The binder covers a mixed surface on a bulb-type lectin domain-containing protein from Flavobacteriaceae: the N-terminal strand, the acidic loop after it, and a nearby hydrophobic patch bordered by an arginine. All structures and binding outcomes here are computed predictions, not measurements.

Target sequence: MECVEINPAGNFDSWESTKLWELQKKPISDSLGQKLLFENGNVRVWEVVLLPNERLPFRKSNADCCWISMTRGLAISRANNGKITLIRLKKGDTTFWQSENDPTIFDLENIGEQLLLFHIMEFKSVGTESARFEGNHF

Starting nanobody: QVQLQESGGGLVQAGGSLRLSCAGSGRTSSFFLMAWFRQAPGKEREFVSSIILDDGSTVYRDSVKGRFTIARDNAANAVYLQMNSLKPEDTAVYYCAAAYKSTTLDYWGQGTQVTVSS

Backbone model:
């Protein structure tokens, strides 16, 4: 996966006004993807399908997640801190996102000529801060 | 050493055309991406267009789609921005920039002034 920051954090003045208005005024989804493919007590698996010029509107990430690109392609992602990233994807590109205290709000737009298909594994929290991981560091 | 040099700016009437060029010296064949940005007086620098150099994939700011075309000429070690149907709001200093590998835009030119009169 190849990424280029084309707009730095904090620079909202350069944003196209329709995207800034959406971020500021429209309800923000908690669903990471468009379609829920699977769910159990530990995980949700989402699908995202974007035809050329289609866009996943702003949504927030409340949990650790793993994005897997099933296709090659080209995307732009805008984040609520003002950063805009150009992303080139290859089939199998895999990215882990660790959740933060303040959830990241982001969009994703297909700016290429090919269909984009992602699977997203969302990891449900176990709901306890006192749980210690028992694993080895290796 | 990598250097980027813009040219082709100038004064043009609204509805007119200009072609900007960015010539690179040094290891320009190893760039992942080259891009055009612009900055009007009193405003922050904004993205205009980019091209990925190995596959020719292009990106445009929405306000310039259909009017501006970015192209590469690998034989000349250059990228071009063809600007058609120019509007007064396109008036800015235009900067060429490049990313080596998939990182930040680390290389910037000096800029070329584009002025569109009404």
């Amino acid at each position: 996966m190849e990424c280029v920051e084309i707009n730095p954090a904090g620079n909202f003045d350069s944003w196209e006004s329709t995207k800034l208005w959406e971020l500021q005024k429209k309800p923000i989804s908690d669903s990471l993807g468009q379609k829920l493919l699977f769910e159990n007590g530990n995980v949700r698996v989402w699908e995202v399908v974007l035809l050329p010029n289609e866009r996943l509107p702003f949504r927030k990430s409340n949990a650790d997640c793993c994005w897997i690109s099933m296709t090659r392609g080209l995307a732009i992602s805008r984040a609520n801190n003002g950063k805009i990233t150009l992303i080139r994807l290859k089939k199998g590109d895999t990215t882990f996102w660790q959740s933060e205290n303040d959830p990241t709000i982001f969009d994703l737009e297909n700016i290429g000529e090919q269909l984009l298909l992602f699977h997203i594994m969302e990891f449900k929290s176990v709901g306890t801060e006192s749980a210690r991981f028992e694993g080895n560091h290796f | 050493q990598v250097q980027l040099q813009e040219s082709g700016g100038g004064l043009v009437q609204a509805g007119g055309s200009l072609r900007l060029s960015c010539a690179g010296s040094g290891r320009t064949s190893s760039f992942f991406l080259m891009a055009w940005f612009r900055q009007a007086p009193g405003k922050e620098r904004e993205f205009v267009s980019s091209i990925i150099l190995d596959d020719g994939s292009t990106v445009y700011r929405d306000s310039v789609k259909g009017r501006f075309t970015i192209a590469r000429d690998n034989a000349a070690n250059a990228v071009y921005l063809q600007m058609n149907s120019l509007k007064p709001e396109d008036t800015a200093v235009y900067y060429c920039a490049a990313a080596y590998k998939s990182t930040t835009l680390d290389y910037w030119g000096q800029g070329t002034q584009v002025t569109v009169s009404s």

Residues are numbered sequentially along each chain, not by an antibody scheme. Mutations are always in the binder, and each variant is built on the incumbent, the best design so far.

## Variant 1: S57Y

Ser57 in CDR2 only grazes target Leu74. Once S57Y is made, the binder is predicted to grip the target far more loosely than the starting design does. No reliable bound structure emerges, perhaps because this site lacks room for an aromatic ring. Serine stays.

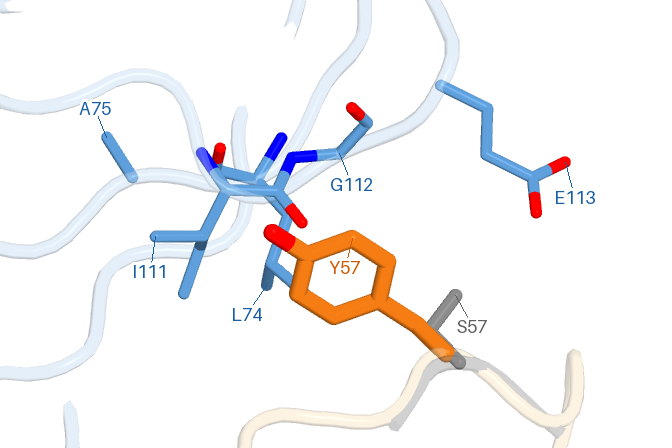
S57Y overlaid on the earlier pose, with the old side chain gray, the new one orange and target residues, including Leu74 and Ile111, blue. In every panel, a dashed line is a polar contact in that particular model; only those that persist from model to model count as bonds in the text.

## Variant 2: F32Q, L33M, L105V

In CDR1, Phe32 rests against target Glu2, Val4 and Arg88, and Leu33 against target Leu86. Leu105 in CDR3 meets target Val4. Compared with the incumbent, these mutations are predicted to reduce affinity sharply. The binder cannot be placed with confidence. Losing the aromatic ring is a plausible cause, but no mutation is isolated.

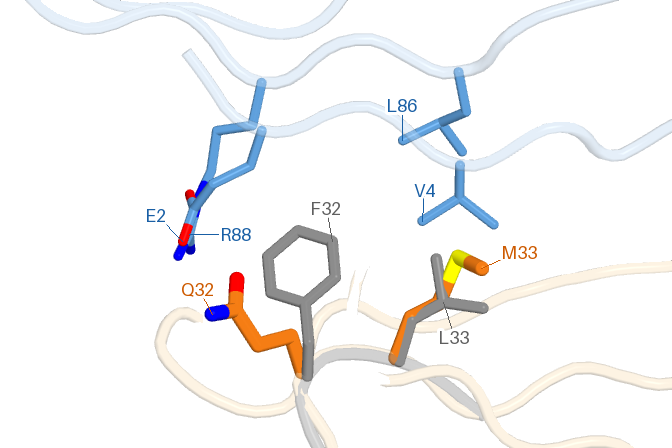
F32Q and L33M overlaid on the earlier pose, near target Glu2, Val4, Leu86 and Arg88.

## Variant 3: T58F, S102H, T103E

Thr58 in CDR2 brushes target Leu74 and Ile111. In CDR3, Ser102 lies against target Glu2, and Thr103 skims target Cys3 and Val4. Put simply, the mutations make the modelled binder stick much less tightly.

Phe58 and Glu103 remain peripheral, while His102 keeps the Glu2 contact and adds a backbone hydrogen bond with Cys3. Binder Leu33 reaches Val4, and binder Lys101 gains a salt bridge to Glu2. These contacts do not explain the loss.

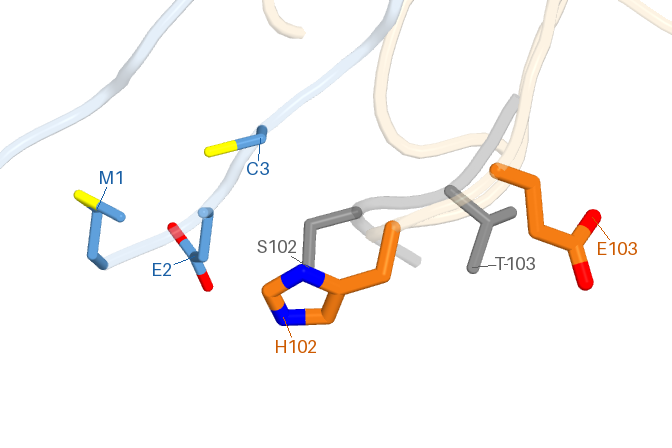
S102H and T103E beside target Met1, Glu2 and Cys3.

## Variant 4: L105V

This mutation shortens Leu105, which sits against target Val4. With it, the binder is expected to grip more tightly than the incumbent, and L105V is carried forward.

Val105 only brushes target Glu5. Binder Lys101 forms a salt bridge with target Glu2 as binder Ser102 stops leaning on that residue, and binder Asp62 moves near the like charge of target Glu109. The smaller side chain may let CDR3 settle better along the strand. In hindsight, variant 2 probably suffers from its CDR1 mutations.

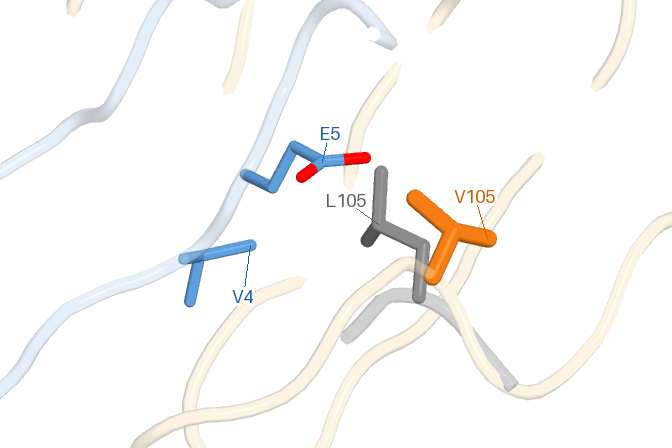
L105V beside target Val4 and Glu5.

## Variant 5: I52L, D55E, V59M

In CDR2, Ile52 leans on target Arg88, Asp55 forms a salt bridge with it, and Val59 covers target Leu86 and Ile111. Relative to the incumbent, the set is predicted to reduce affinity greatly. No dependable pose results. Since charge and hydrophobic character are conserved, side-chain length and shape probably matter here.

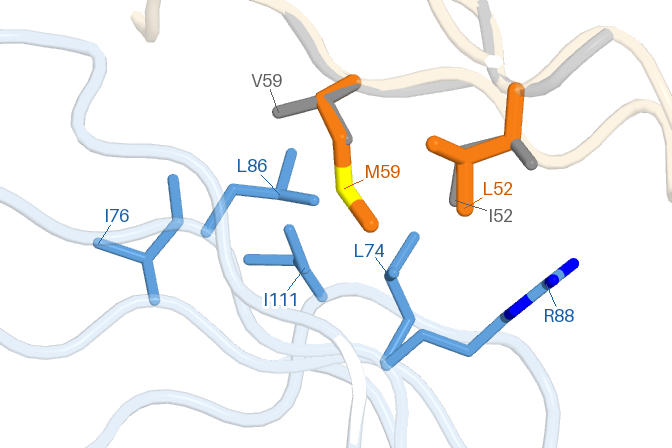
V59M and I52L overlaid on the earlier pose, near target Leu74, Leu86, Arg88 and Ile111.

## Variant 6: D54Y, S102R, T104V

Asp54 in CDR2 pairs with the charge of target Arg88. In CDR3, Ser102 shares a backbone hydrogen bond with target Cys3, and Thr104 contacts target Glu5. In short, this binder is predicted to stick far less tightly. Its placement is uncertain. Removing an acidic partner of Arg88 may contribute, though either CDR3 mutation could too.

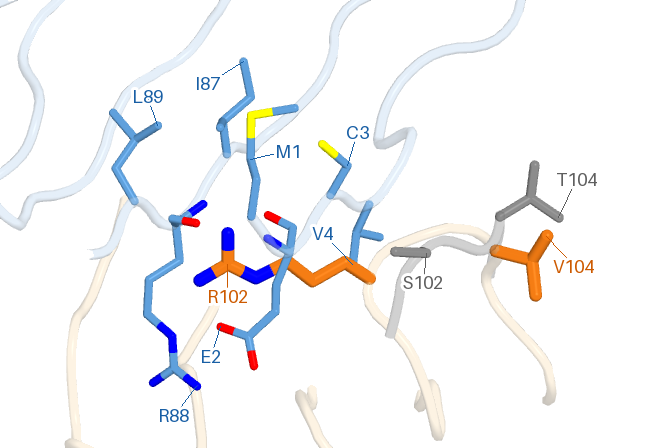
S102R and T104V overlaid on the earlier pose, near target Glu2, Cys3, Val4 and Arg88.

## Variant 7: I52F

Ile52 lies against target Arg88. Once I52F is made, the binder is expected to grip about as tightly as the incumbent, which stays.

The ring spans target Leu74, Leu86 and Arg88, but binder Phe32 loses Arg88 and binder Glu44 loses target Asp13. The gains and losses may cancel.

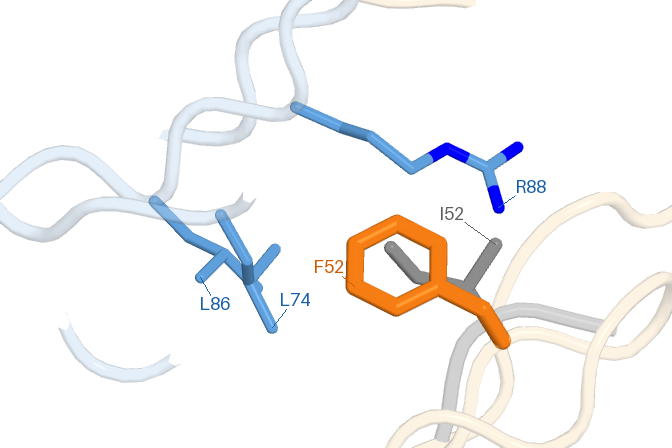
I52F among target Leu74, Leu86 and Arg88.

## Variant 8: S50D, I52Y, S102Y

Ser50 in CDR2 lightly contacts target Leu86, Ile52 meets target Arg88, and the Ser102 backbone bonds to target Cys3. Against the incumbent, these mutations are predicted to reduce affinity steeply. No convincing complex forms. A carboxylate beside hydrophobic Leu86 could be costly to bury, although the tyrosines may also crowd the interface.

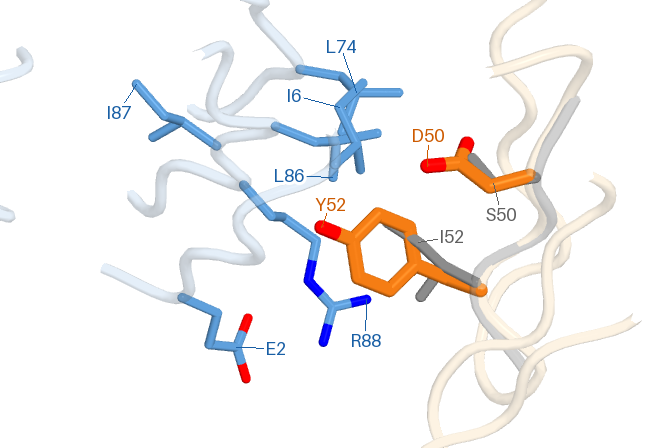
I52Y and S50D overlaid on the earlier pose, near target Ile6, Leu74, Leu86 and Arg88.

## Variant 9: I52T, D54L, T104I

Ile52 and Asp54 engage target Arg88 through packing and charge respectively, while Thr104 rests on target Glu5. Put simply, the mutations make the modelled binder stick much less tightly. The new contacts cannot be read reliably. Like variant 6, this one removes both the Asp54 charge and the Thr104 hydroxyl, so either loss could matter.

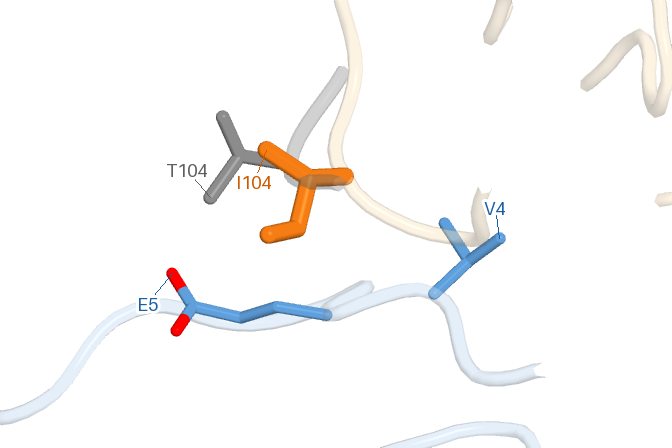
T104I overlaid on the earlier pose, beside target Val4 and Glu5.

## Variant 10: S57T, S102N, T103S

Ser57 grazes target Leu74. Ser102 pairs backbone to backbone with target Cys3, and Thr103 does so with target Cys3 and Glu5. Once these mutations are made, the binder is predicted to grip more tightly than the incumbent, and all three are kept.

Asn102 adds a side-chain hydrogen bond to the Cys3 backbone, while Thr57 and Ser103 retain the earlier contacts. Binder Leu33 gains target Val4, though binder Arg61 no longer rests on target Glu16 and binder Asp62 loses its salt bridge to target Lys19. Firmer pairing with the strand may explain the gain, but no single mutation can be credited.

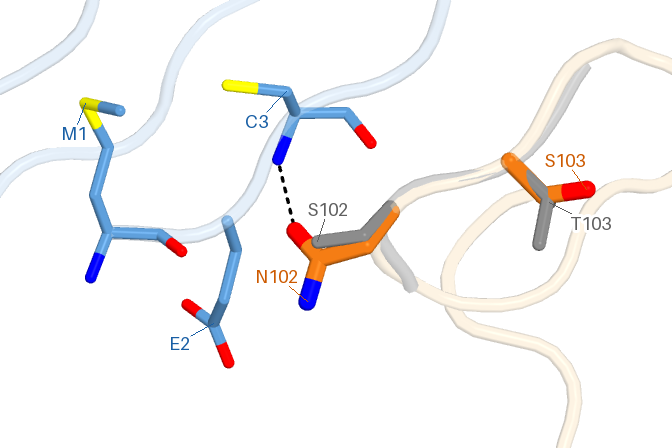
T103S and S102N beside target Met1, Glu2 and Cys3.

## Variant 11: S103N

Ser103 holds target Cys3 and Glu5 through backbone hydrogen bonds. S103N, compared with the incumbent, is predicted to reduce affinity. Asn103 keeps those bonds, so the contacts offer no explanation. The larger side chain may suit the loop's shape less well.

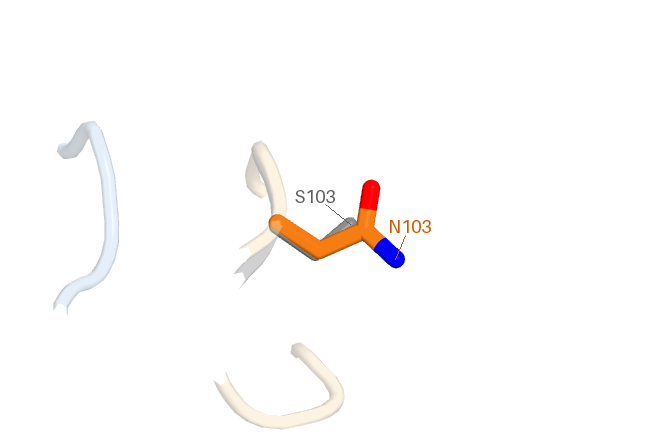
S103N, with no target residue close enough to draw.

## Variant 12: F31L

Phe31 in CDR1 has no consistent contact with the target. In short, F31L leaves the modelled binder sticking about as before, and it is not adopted. Leucine makes no lasting contact either, which probably explains the tolerance.

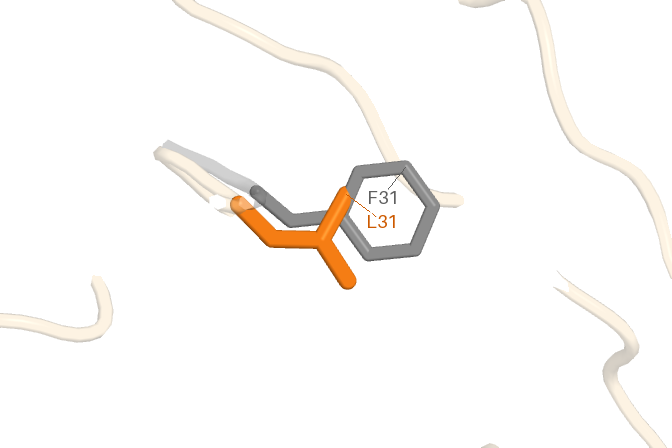
F31L, with no target residue near enough to show.

## Variant 13: S30I, K101L, S103G

Ser30 in CDR1 has no regular target partner. Lys101 in CDR3 forms a salt bridge with target Glu2 but lies near positive target Arg88, and Ser103 pairs with the target strand. With these mutations, the binder is expected to grip far more loosely than the incumbent. Its pose is unresolved. Glycine may make the pairing segment too flexible, though its effect cannot be separated from the others.

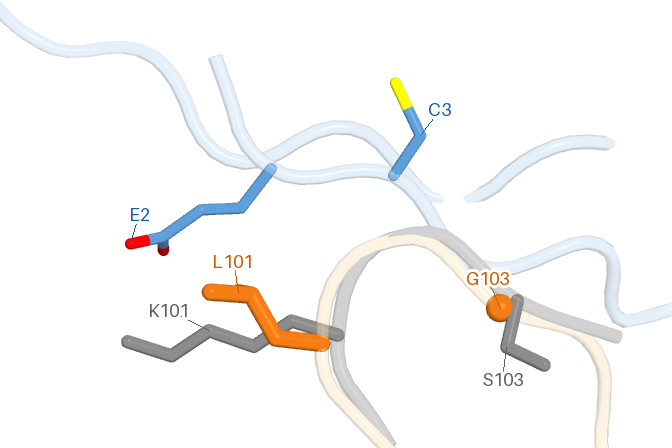
S103G and K101L beside target Glu2 and Cys3.

## Variant 14: S103I

This mutation puts a hydrophobic side chain at Ser103, whose backbone bonds to target Cys3 and Glu5. Compared with the incumbent, it is predicted to reduce affinity severely, and no trustworthy pose remains. Together with S103N, this suggests a preference for a small hydroxyl-bearing residue. Branching alone is an unlikely cause, since threonine is accommodated.

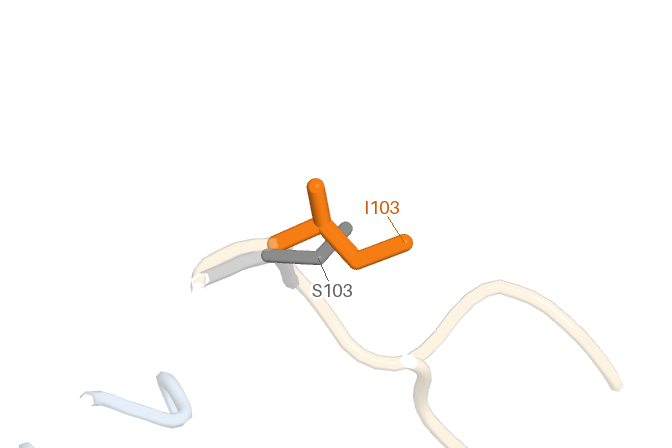
S103I, with no target residue within drawing range.

## Variant 15: L33G

Leu33 in CDR1 now sits against target Val4. Put simply, removing its side chain makes the modelled binder stick far less tightly. No clear binding arrangement emerges. Glycine probably leaves a gap in the hydrophobic contact and may also loosen CDR1.

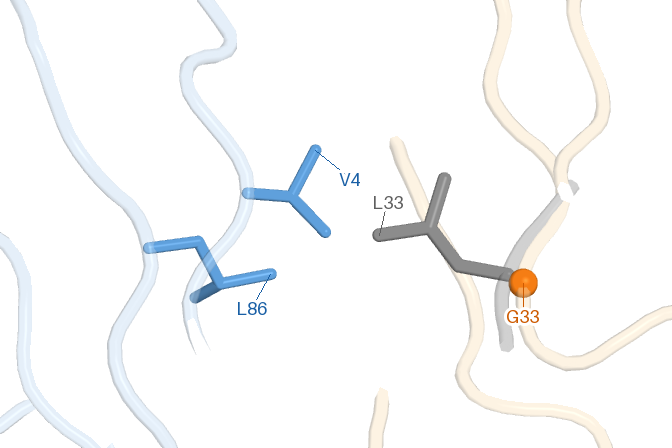
L33G overlaid on the earlier pose, near target Val4 and Leu86.

## Variant 16: F32Q, T57Y, A99P

Phe32 contacts target Glu2, Val4 and Arg88, Thr57 skims target Leu74, and Ala99 in CDR3 meets target Val4. Once the mutations are made, the predicted grip is much looser than the incumbent's. The binder has no well-defined placement. Tyrosine at 57 is already unfavorable alone, and losing the Phe32 ring or constraining the backbone with proline may add to the cost.

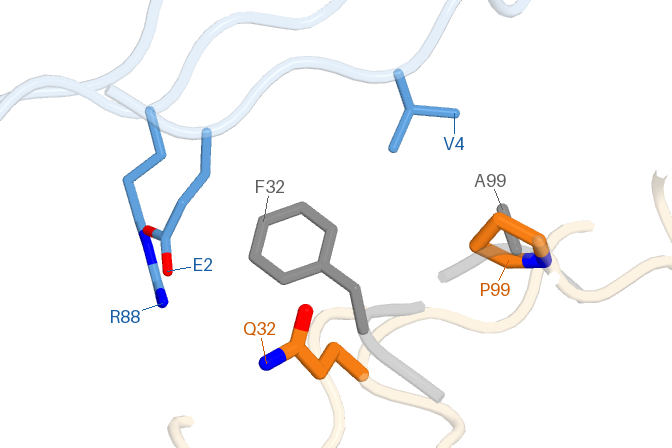
F32Q and A99P overlaid on the earlier pose, near target Glu2, Val4 and Arg88.

## Variant 17: I52F, Y100R, K101V

Ile52 rests on target Arg88, and Tyr100 in CDR3 brushes target Val4. Lys101 forms a salt bridge with target Glu2 while sitting near Arg88. Compared with the incumbent, the set is predicted to enhance affinity, and all three mutations are carried forward.

Phe52 lies against target Leu74, Arg100 stays marginal, and Val101 contacts Glu2 without the salt bridge or the repulsion from Arg88. Binder Glu44 gains a backbone hydrogen bond to target Asp13, while binder Ser103 loses its bond to target Cys3. I52F alone is neutral in an earlier background, so the gain may depend on the CDR3 mutations or on the combination.

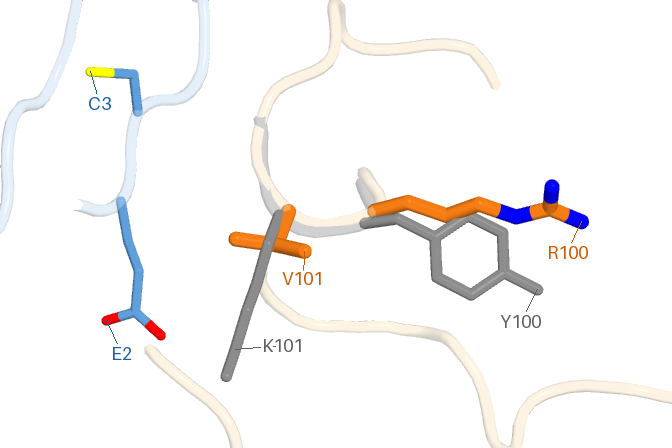
K101V and Y100R beside target Glu2 and Cys3.

## The resulting design

Variant 17 is the best overall, carrying I52F, S57T, Y100R, K101V, S102N, T103S and L105V. Its interface is modelled with confidence, and it is predicted to bind far better than the starting nanobody.

Final sequence: QVQLQESGGGLVQAGGSLRLSCAGSGRTSSFFLMAWFRQAPGKEREFVSSIFLDDGTTVYRDSVKGRFTIARDNAANAVYLQMNSLKPEDTAVYYCAAARVNSTVDYWGQGTQVTVSS

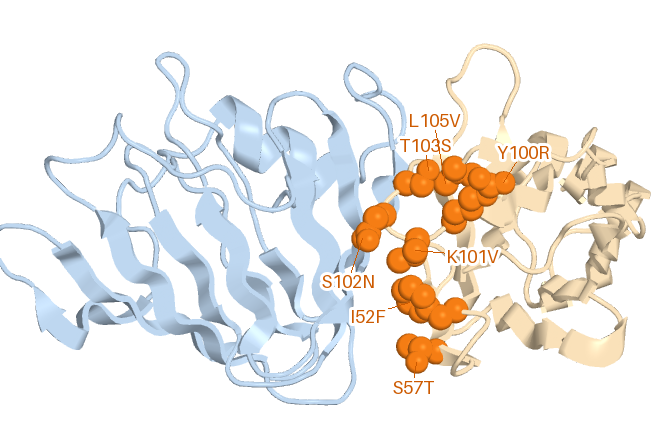
The final complex, with the target pale blue, the binder pale orange and side chains that differ from the start as orange spheres.

## What this target wants

The predictions favor a CDR3 that pairs with the target's N-terminal strand: Asn102 bonding to target Cys3, a small hydroxyl-bearing residue at 103 whose backbone bonds to target Glu5, and Thr104 alongside. Valine is preferred to leucine at 105, and position 101 need not be charged.

They also favor hydrophobic cover for target Val4 from binder Phe32, Leu33 and Ala99, and for target Leu74, Leu86 and Ile111 from binder Phe52 and Val59. Acidic Asp54 and Asp55 complement target Arg88, though neither is tested alone. The unmutated framework completes the interface, with Phe37 and Phe47 on target Ile6, and residues 43 to 46, Arg61 and Asp62 along the target loop from Asn11 to Glu16.

The clearest things to avoid in the binder are tyrosine at 57, glycine at 33, and isoleucine or, less severely, asparagine at 103. Replacing Phe32 or the CDR2 aspartates is also disfavored, but that evidence comes only from combined mutations.